How does a binder cover exposed hydrophobic side chains when they lie among positive charges and backbone groups that need hydrogen-bond partners? This is the problem posed by a site on a thioredoxin-like fold domain-containing protein from Novipirellula.

Target sequence: MKRIMVRPRHVACLGTALAAILLTFTQGGPVAAEMPRLNAVTPLNQVPKPTVGWHRTLRSGWLEARKRNLPMVIYISSDHCAYCDAMKRDTWSNQSVEQRVSQDFVAILLTPRENAETLGRVNVSMYPTTLVGMPEGKIVAHRAGYQPAAALHQFLSDALKR

Starting design, a helical minibinder of 87 residues: QEDAEEEAVLDMIFLHADILTTVSPKLSDEQMDKFMDKLNEAISKYEEEFVELLKDGDEEELEKLRKKVRKKLLKLYEEFMAEEEEA

Backbone model:
């Protein structure tokens, strides 16, 4: 029986290598017996929780998305935007959102201040705006306005079905 | 050659995002889903033309193509809305 798998590119080759590096080569730390007591050198309780690693340009995020064969979540935000501040505080910092986005997507943050040329080519009339794009260049989801964490999760799931 | 293909993909992303963001205030979520399918099909037909022009490096002709395609895609949106109102 031949399983014709159209290359599921989410395979954790990358994750396996990173996990081995973190567990095996930590300075001064015996892996099992002394990890909780890793004092000032590399204490595990000081390792940052997974957070969204925002690319600040479309190109840098797209290049990573293509390399990893992952969808992009493109978040267009602005200064002096109460809904943008609320979404950053409530949605993008939500632990389940951080875990899902950091693992399954490449995150891209665009703002008029940092990305004037890029956003001169995209007619954004409402902030915030969230899109999901594929590495081959199509956009498969678009949502204008604030999304709480549950809505963002559903938005991401619906994008992946397309 | 590889640079031209990468720039073409970036142009496709820009074009998609620009059109969707422009029309989104006027579409329901269901209409947006339907239009997004039509938009994806229409844009895909231009990718080869973008790649060819990007190989030549003629920025003026590339900008003309971007504007022409944008106008055609906005006309596609107008036709889509006319069909939605007819129903």
């Amino acid at each position: 029986m031949k399983r014709i798998m159209v290359r599921p590119r989410h395979v954790a080759c990358l994750g396996t290598a990173l996990a081995a590096i973190l567990l095996t080569f930590t300075q001064g730390g015996p892996v099992a017996a002394e990890m909780p007591r890793l004092n000032a050198v590399t204490p595990l309780n000081q390792v940052p929780k997974p957070t969204v690693g925002w690319h600040r340009t479309l190109r840098s995020g797209w290049l990573e998305a293509r390399k990893r064969n992952l969808p992009m979540v493109i978040y267009i935000s602005s200064d002096h935007c109460a809904y943008c501040d609320a979404m950053k505080r409530d949605t993008w910092s939500n632990q389940s959102v951080e875990q899902r986005v950091s693992q399954d997507f490449v995150a891209i943050l665009l703002t008029p201040r940092e990305n004037a040329e890029t956003l001169g080519r995209v007619n954004v009339s409402m902030y915030p705006t969230t899109l999901v794009g594929m590495p081959e260049g199509k956009i498969v989801a678009h949502r204008a306005g604030y999304q709480p964490a549950a809505a963002l999760h559903q938005f991401l799931s619906d994008a992946l079905k397309r | 050659q590889e640079d031209a293909e990468e720039e073409a993909v970036l142009d496709m992303i820009f074009l998609h995002a620009d059109i969707l963001t422009t029309v989104s205030p006027k579409l329901s979520d269901e209409q947006m889903d339907k239009f997004m399918d039509k938009l994806n099909e229409a844009i895909s037909k231009y990718e080869e033309e973008f790649v060819e022009l990007l190989k030549d490096g003629d920025e003026e002709e590339l900008e003309k193509l971007r504007k022409k395609v944008r106008k055609k895609l906005l006309k596609l949106y107008e036709e889509f809305m006319a069909e939605e109102e007819e129903a």

The binder's first helix runs from target Leu58 and Trp62 toward Val122 and His142, while its second meets the target strand around Val140. The best design so far is called the parent, and each variant is made from it and compared with it. All structures and binding effects here come from computation, and only experiments could confirm them.

## Variant 1

What happens on changing binder threonine 21 to asparagine and methionine 36 to isoleucine?

Prediction: The pair is predicted to strengthen binding, and this variant becomes the parent. Asn21 keeps threonine's hydrogen bond to target His142 and adds backbone-mediated bonds with Val122 and Ser125. Ile36 covers target Val140 and Ala141, as methionine does. An amide plausibly suits this loop's exposed backbone, although neither substitution is tested alone.

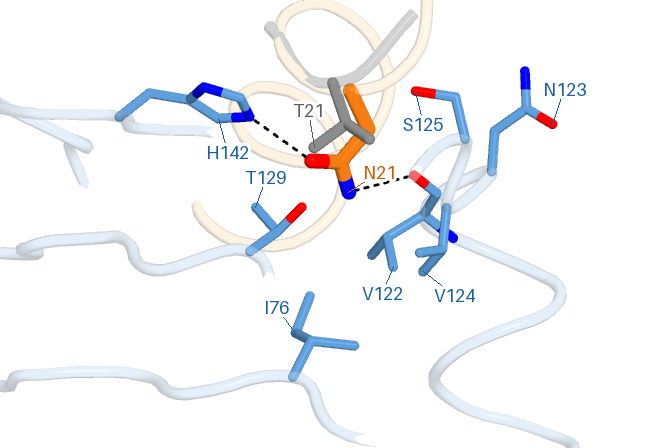
Threonine 21 to asparagine near target Val122, Ser125 and His142, with the old side chain gray, the new orange and the target blue. These views use one predicted model apiece and draw its polar contacts as dashes; the discussion ignores those that don't recur across predictions.

## Variant 2

How does the binder respond to changing isoleucine 13 to leucine and glutamate 47 to arginine?

Prediction: Predicted affinity holds level, so the parent stays. Leu13 gains target Met72 and Ile139 but gives up Leu58 and the backbone hydrogen bond to Gly137. Arg47 newly bonds to the backbone of target Glu136. Gains and losses may cancel.

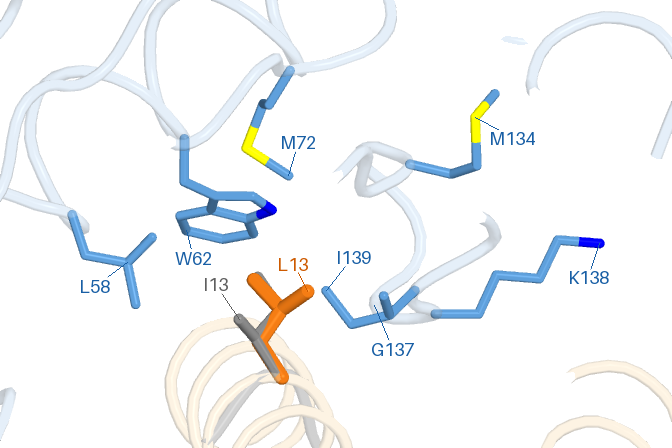
Isoleucine 13 to leucine among target Trp62, Met72 and Ile139.

## Variant 3

What about leucine 10 to arginine, isoleucine 13 to methionine, alanine 17 to tyrosine and methionine 32 to glutamine?

Prediction: Predicted affinity falls sharply, and the variant is dropped. Leucine's packing against target Leu58, Arg59 and Trp62 gives way to a positive charge beside Arg59, which also loses its salt bridge to binder Glu7. That likely outweighs Tyr17 reaching target Ile76 and Leu131, Met13 adding Ile139 and Gln32 bonding to His142, though any of these could share the blame.

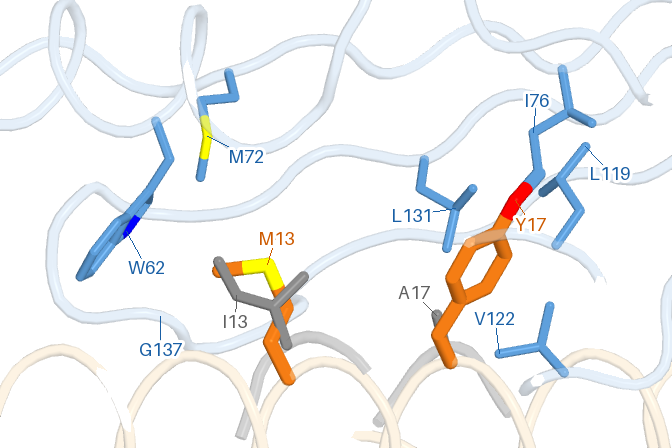
Isoleucine 13 to methionine and alanine 17 to tyrosine near target Trp62, Ile76 and Leu131.

## Variant 4

Does it matter if we change isoleucine 13 to leucine and phenylalanine 14 to isoleucine?

Prediction: The pair is predicted to be harmless, and the parent stands. Leu13 trades target Trp62 for Met72. The smaller Ile14 releases target Thr118 and Val122 but holds Leu58 and Arg121, suggesting that the aromatic ring is dispensable.

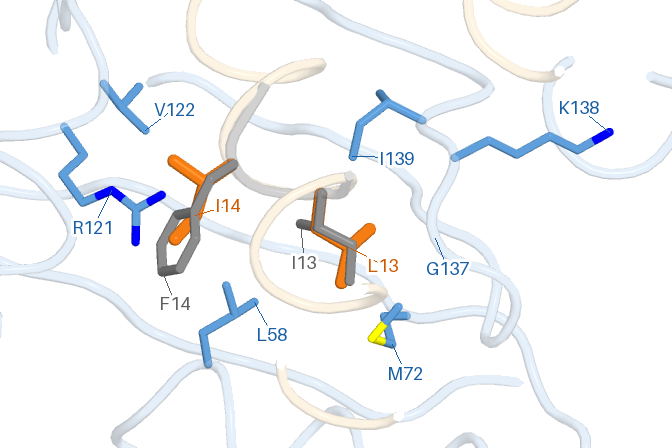
Isoleucine 13 to leucine and phenylalanine 14 to isoleucine beside target Leu58, Met72 and Arg121.

## Variant 5

What follows from removing charges, glutamate 6 to glutamine and aspartate 11 to glutamine?

Prediction: The predicted effect is neutral, and neither is kept. Gln6 still lies against target Trp62 and adds Arg66, while Gln11 loses the salt bridge to target Arg121. That bridge may be worth little because water competes for both charges.

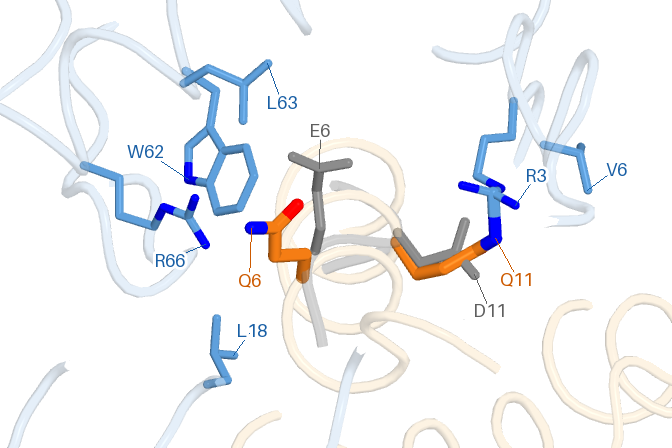
Glutamate 6 to glutamine and aspartate 11 to glutamine, with the old binder overlaid on the new pose and target Trp62 and Arg66 drawn.

## Variant 6

Where do we land with asparagine 21 to isoleucine, serine 24 to tyrosine, aspartate 37 to tyrosine and arginine 70 to glutamine?

Prediction: The set is predicted to be very harmful and is discarded. Ile21 touches target Val122 and Val124 but makes none of asparagine's hydrogen bonds. Tyr24 settles against target His142 and Ala144, Tyr37 forfeits the salt bridge to target Arg162, and Gln70 has no lasting partner. The lost loop bonds are a plausible cause, though not an isolated one.

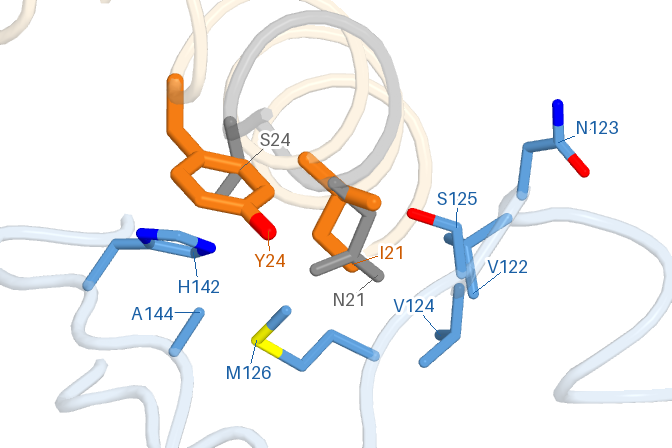
Asparagine 21 to isoleucine and serine 24 to tyrosine near target Val124, His142 and Ala144.

## Variant 7

What should we expect from glutamate 7 to leucine and leucine 10 to isoleucine?

Prediction: Predicted binding barely moves, leaving the parent in place. Leu7 loses the salt bridge to target Arg59, and Ile10 keeps only Trp62 of leucine's target partners. The contacts do not explain why these losses cost so little.

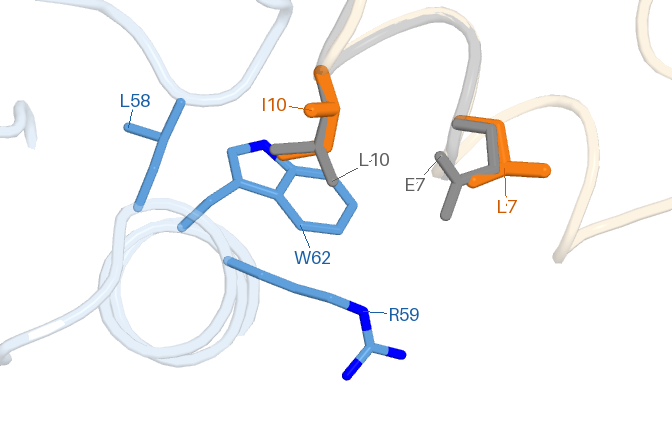
Leucine 10 to isoleucine and glutamate 7 to leucine beside target Leu58, Arg59 and Trp62.

## Variant 8

And phenylalanine 14 to isoleucine with leucine 20 to methionine?

Prediction: Together they are predicted to be harmless, but are not adopted. Ile14 loses only target Thr118, and Met20 rests on target Ile139 and His142 just as leucine does. Both positions seem to accept another hydrophobic shape.

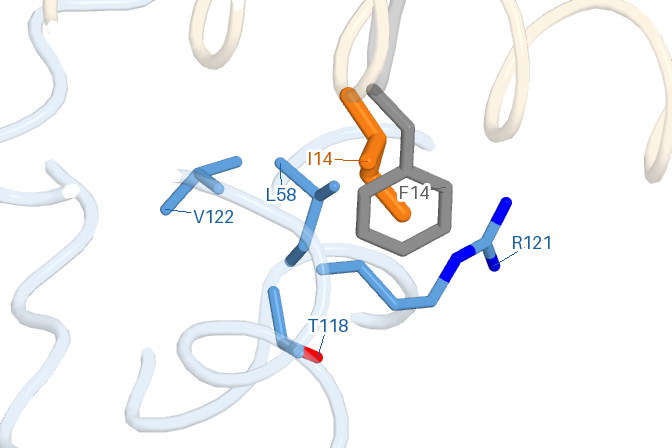
Phenylalanine 14 to isoleucine among target Leu58, Thr118, Arg121 and Val122.

## Variant 9

How do glutamine 1 to asparagine and histidine 16 to leucine fare?

Prediction: Predicted affinity is about the same, and the parent remains. Residue 1 has no stable target contact in either form. Leu16 takes over histidine's packing on target Lys138 and Ile139, so that contact apparently needs no imidazole ring.

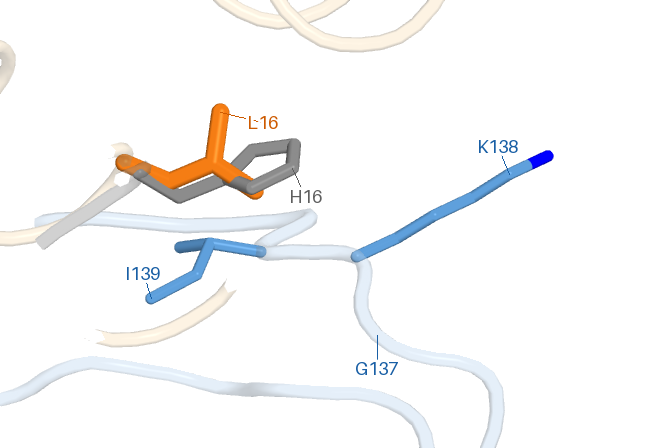
Histidine 16 to leucine beside target Gly137, Lys138 and Ile139.

## Variant 10

What comes of methionine 12 to leucine and asparagine 21 to aspartate?

Prediction: The pair is predicted to weaken binding and is set aside. Residue 12 only grazes the target either way. Asp21 retains the bonds to target Ser125 and His142 but loses the one to the Val122 backbone. A carboxylate cannot donate a hydrogen bond as an amide can, which may account for the decline.

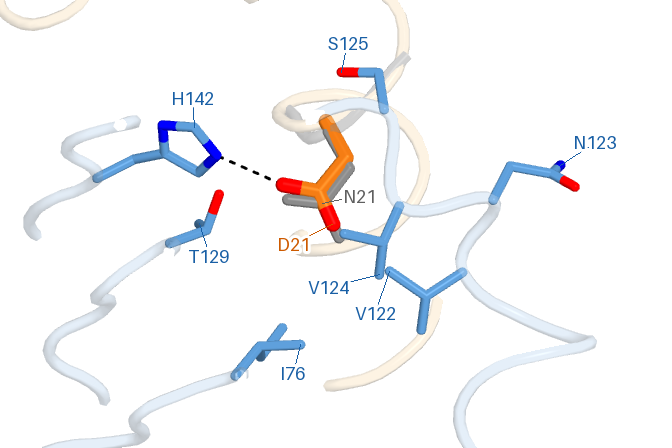
Asparagine 21 to aspartate near target Val122, Ser125 and His142.

## Variant 11

What if we change glutamate 6 to lysine and leucine 10 to phenylalanine?

Prediction: The predicted effect is negligible, so the parent continues. Despite its reversed charge, Lys6 lies against target Trp62 and Arg66, perhaps through its hydrocarbon stem. Phe10 preserves leucine's contacts with target Leu58, Arg59 and Trp62, keeping that patch covered.

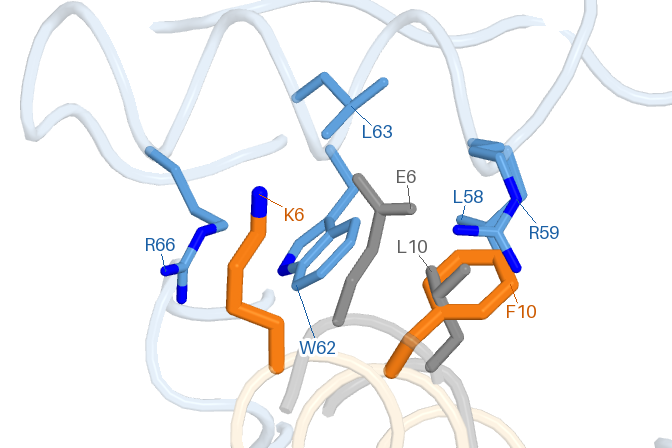
Leucine 10 to phenylalanine and glutamate 6 to lysine near target Arg59, Trp62 and Arg66.

## Variant 12

Do aspartate 3 to glutamate and valine 9 to threonine shift the balance?

Prediction: Predicted affinity stays flat, and neither carries forward. Residue 3 still finds no regular partner. Thr9, similar in shape to valine, keeps target Trp62 and also touches Glu136.

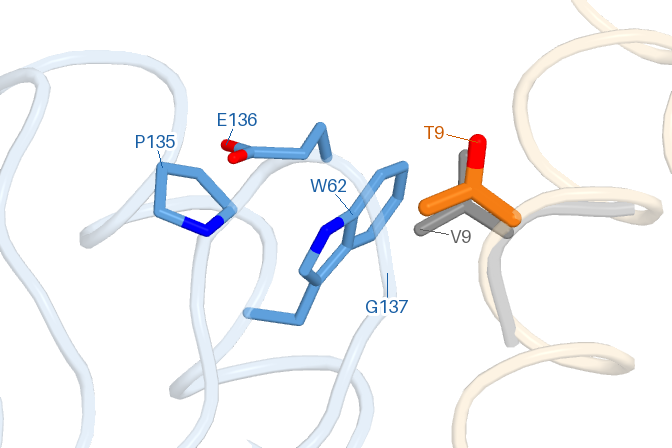
Valine 9 to threonine beside target Trp62 and Glu136.

## Variant 13

What results from aspartate 11 to glutamate, isoleucine 13 to leucine, histidine 16 to aspartate and aspartate 37 to proline?

Prediction: Predicted affinity rises, and all four enter the new parent. Leu13 shifts from target Leu58 and Trp62 toward Met72, Lys138 and Ile139, keeping its backbone bond to Gly137. Asp16 leaves target Lys138 and gains a hydrogen bond to the Ile139 backbone. Glu11 maintains the salt bridge to target Arg121, while Pro37 surrenders the one to Arg162. A closer fit to the target strand is a reasonable inference, but no single substitution can claim the credit.

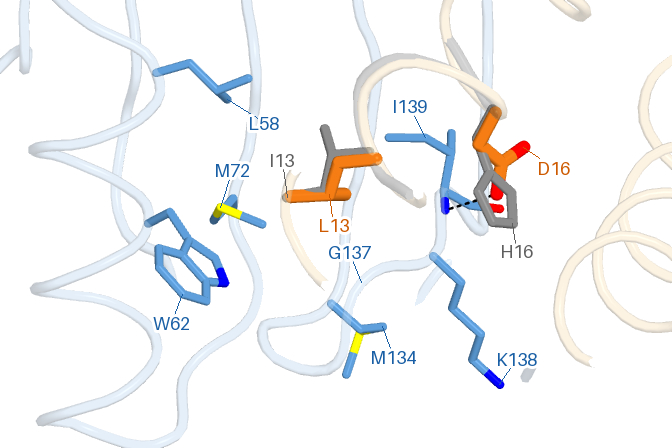
Isoleucine 13 to leucine and histidine 16 to aspartate near target Met72, Gly137 and Ile139.

## Variant 14

How about leucine 13 to tyrosine, phenylalanine 14 to tyrosine, aspartate 33 to glutamate and arginine 70 to lysine?

Prediction: The set is predicted to be neutral and is not kept. Tyr13 adds target Leu58, Trp62 and a bond to the Met134 backbone, while Tyr14 loses target Thr118 and Lys70 makes no lasting contact. Glu33 loses salt bridges to target Arg143 and Arg162 and approaches the like-charged Asp158, possibly offsetting the gains.

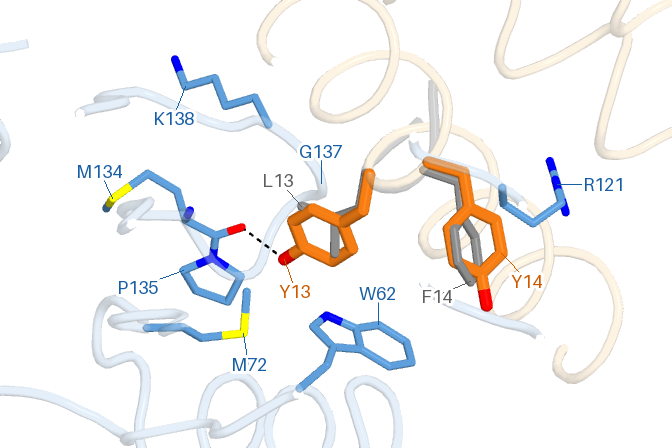
Leucine 13 to tyrosine and phenylalanine 14 to tyrosine near target Trp62, Arg121 and Met134.

## Variant 15

What do leucine 20 to tryptophan and isoleucine 36 to leucine do?

Prediction: The predicted effect is negative, so the parent is retained. Trp20 still meets target Ile139 and His142, but neighbouring binder Asn21 loses its hold on target Val124 and Ser125. Leu36 also loses target Ala141. The bulky indole may nudge the helix off the loop, although the two effects cannot be separated.

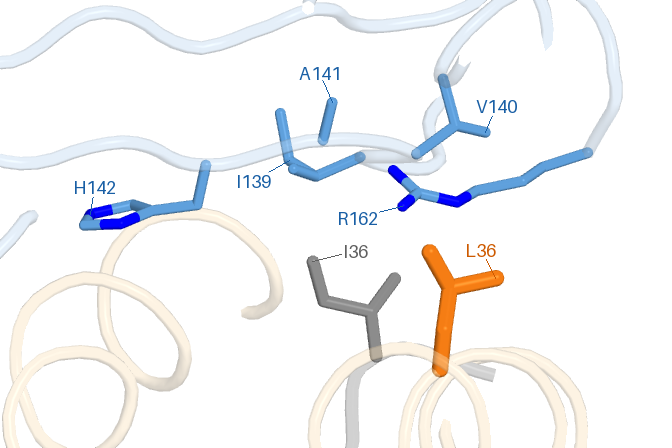
Isoleucine 36 to leucine beside target Val140 and Ala141.

## Variant 16

Which way do glutamate 7 to aspartate and glutamate 47 to arginine take us?

Prediction: Predicted binding is essentially unchanged, and the parent stays. The shorter Asp7 still pairs with target Arg59, and residue 47 has no steady partner before or after.

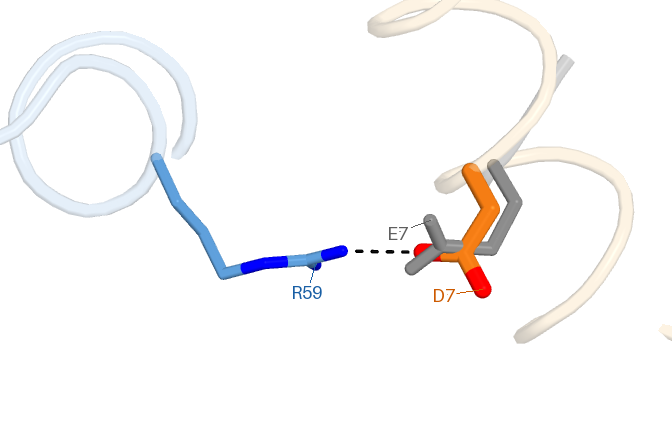
Glutamate 7 to aspartate beside target Arg59.

## Variant 17

What happens when glutamate 7 to aspartate accompanies alanine 17 to methionine?

Prediction: The pair is predicted to be harmless, without displacing the parent. Asp7 keeps the bridge to target Arg59. Where alanine touches only target Val122, Met17 also reaches Leu58, Ile74, Leu131 and Ile139. There seems to be room here, but the contacts do not explain why filling it brings no gain.

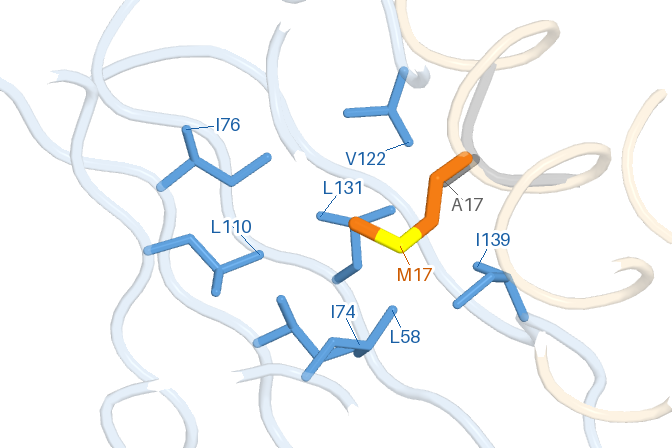
Alanine 17 to methionine among target Ile74, Val122, Leu131 and Ile139.

## What the target wants

The best design is variant 13, predicted to bind far more strongly than the start. It carries Asn21 and Ile36 from variant 1, plus Glu11, Leu13, Asp16 and Pro37.

Final sequence: QEDAEEEAVLEMLFLDADILNTVSPKLSDEQMDKFIPKLNEAISKYEEEFVELLKDGDEEELEKLRKKVRKKLLKLYEEFMAEEEEA

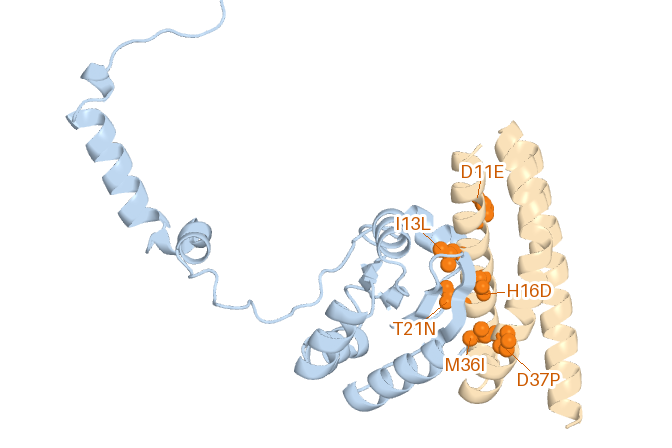
The final complex, with the target pale blue, the binder pale orange and side chains that differ from the start as orange spheres.

The predictions favor a hydrophobic helix face at binder positions 10, 13, 14, 17 and 20, covering target Leu58, Trp62, Met72, Val122 and Ile139, with binder Ile36 on target Val140 and Ala141. Several shapes are tolerated on this face, and extra packing does not reliably help.

Beside it, they favor short polar side chains that meet the target's backbone: asparagine at 21 for the stretch from Val122 to Ser125 and, less certainly, aspartate at 16 for Ile139. Acidic binder residues at 7, 11, 29 and 33 complement the target's arginines, though individual salt bridges appear expendable.

The choices to avoid, each seen only alongside other substitutions, are arginine at binder position 10, tryptophan at 20, and isoleucine or aspartate in place of the amide at 21.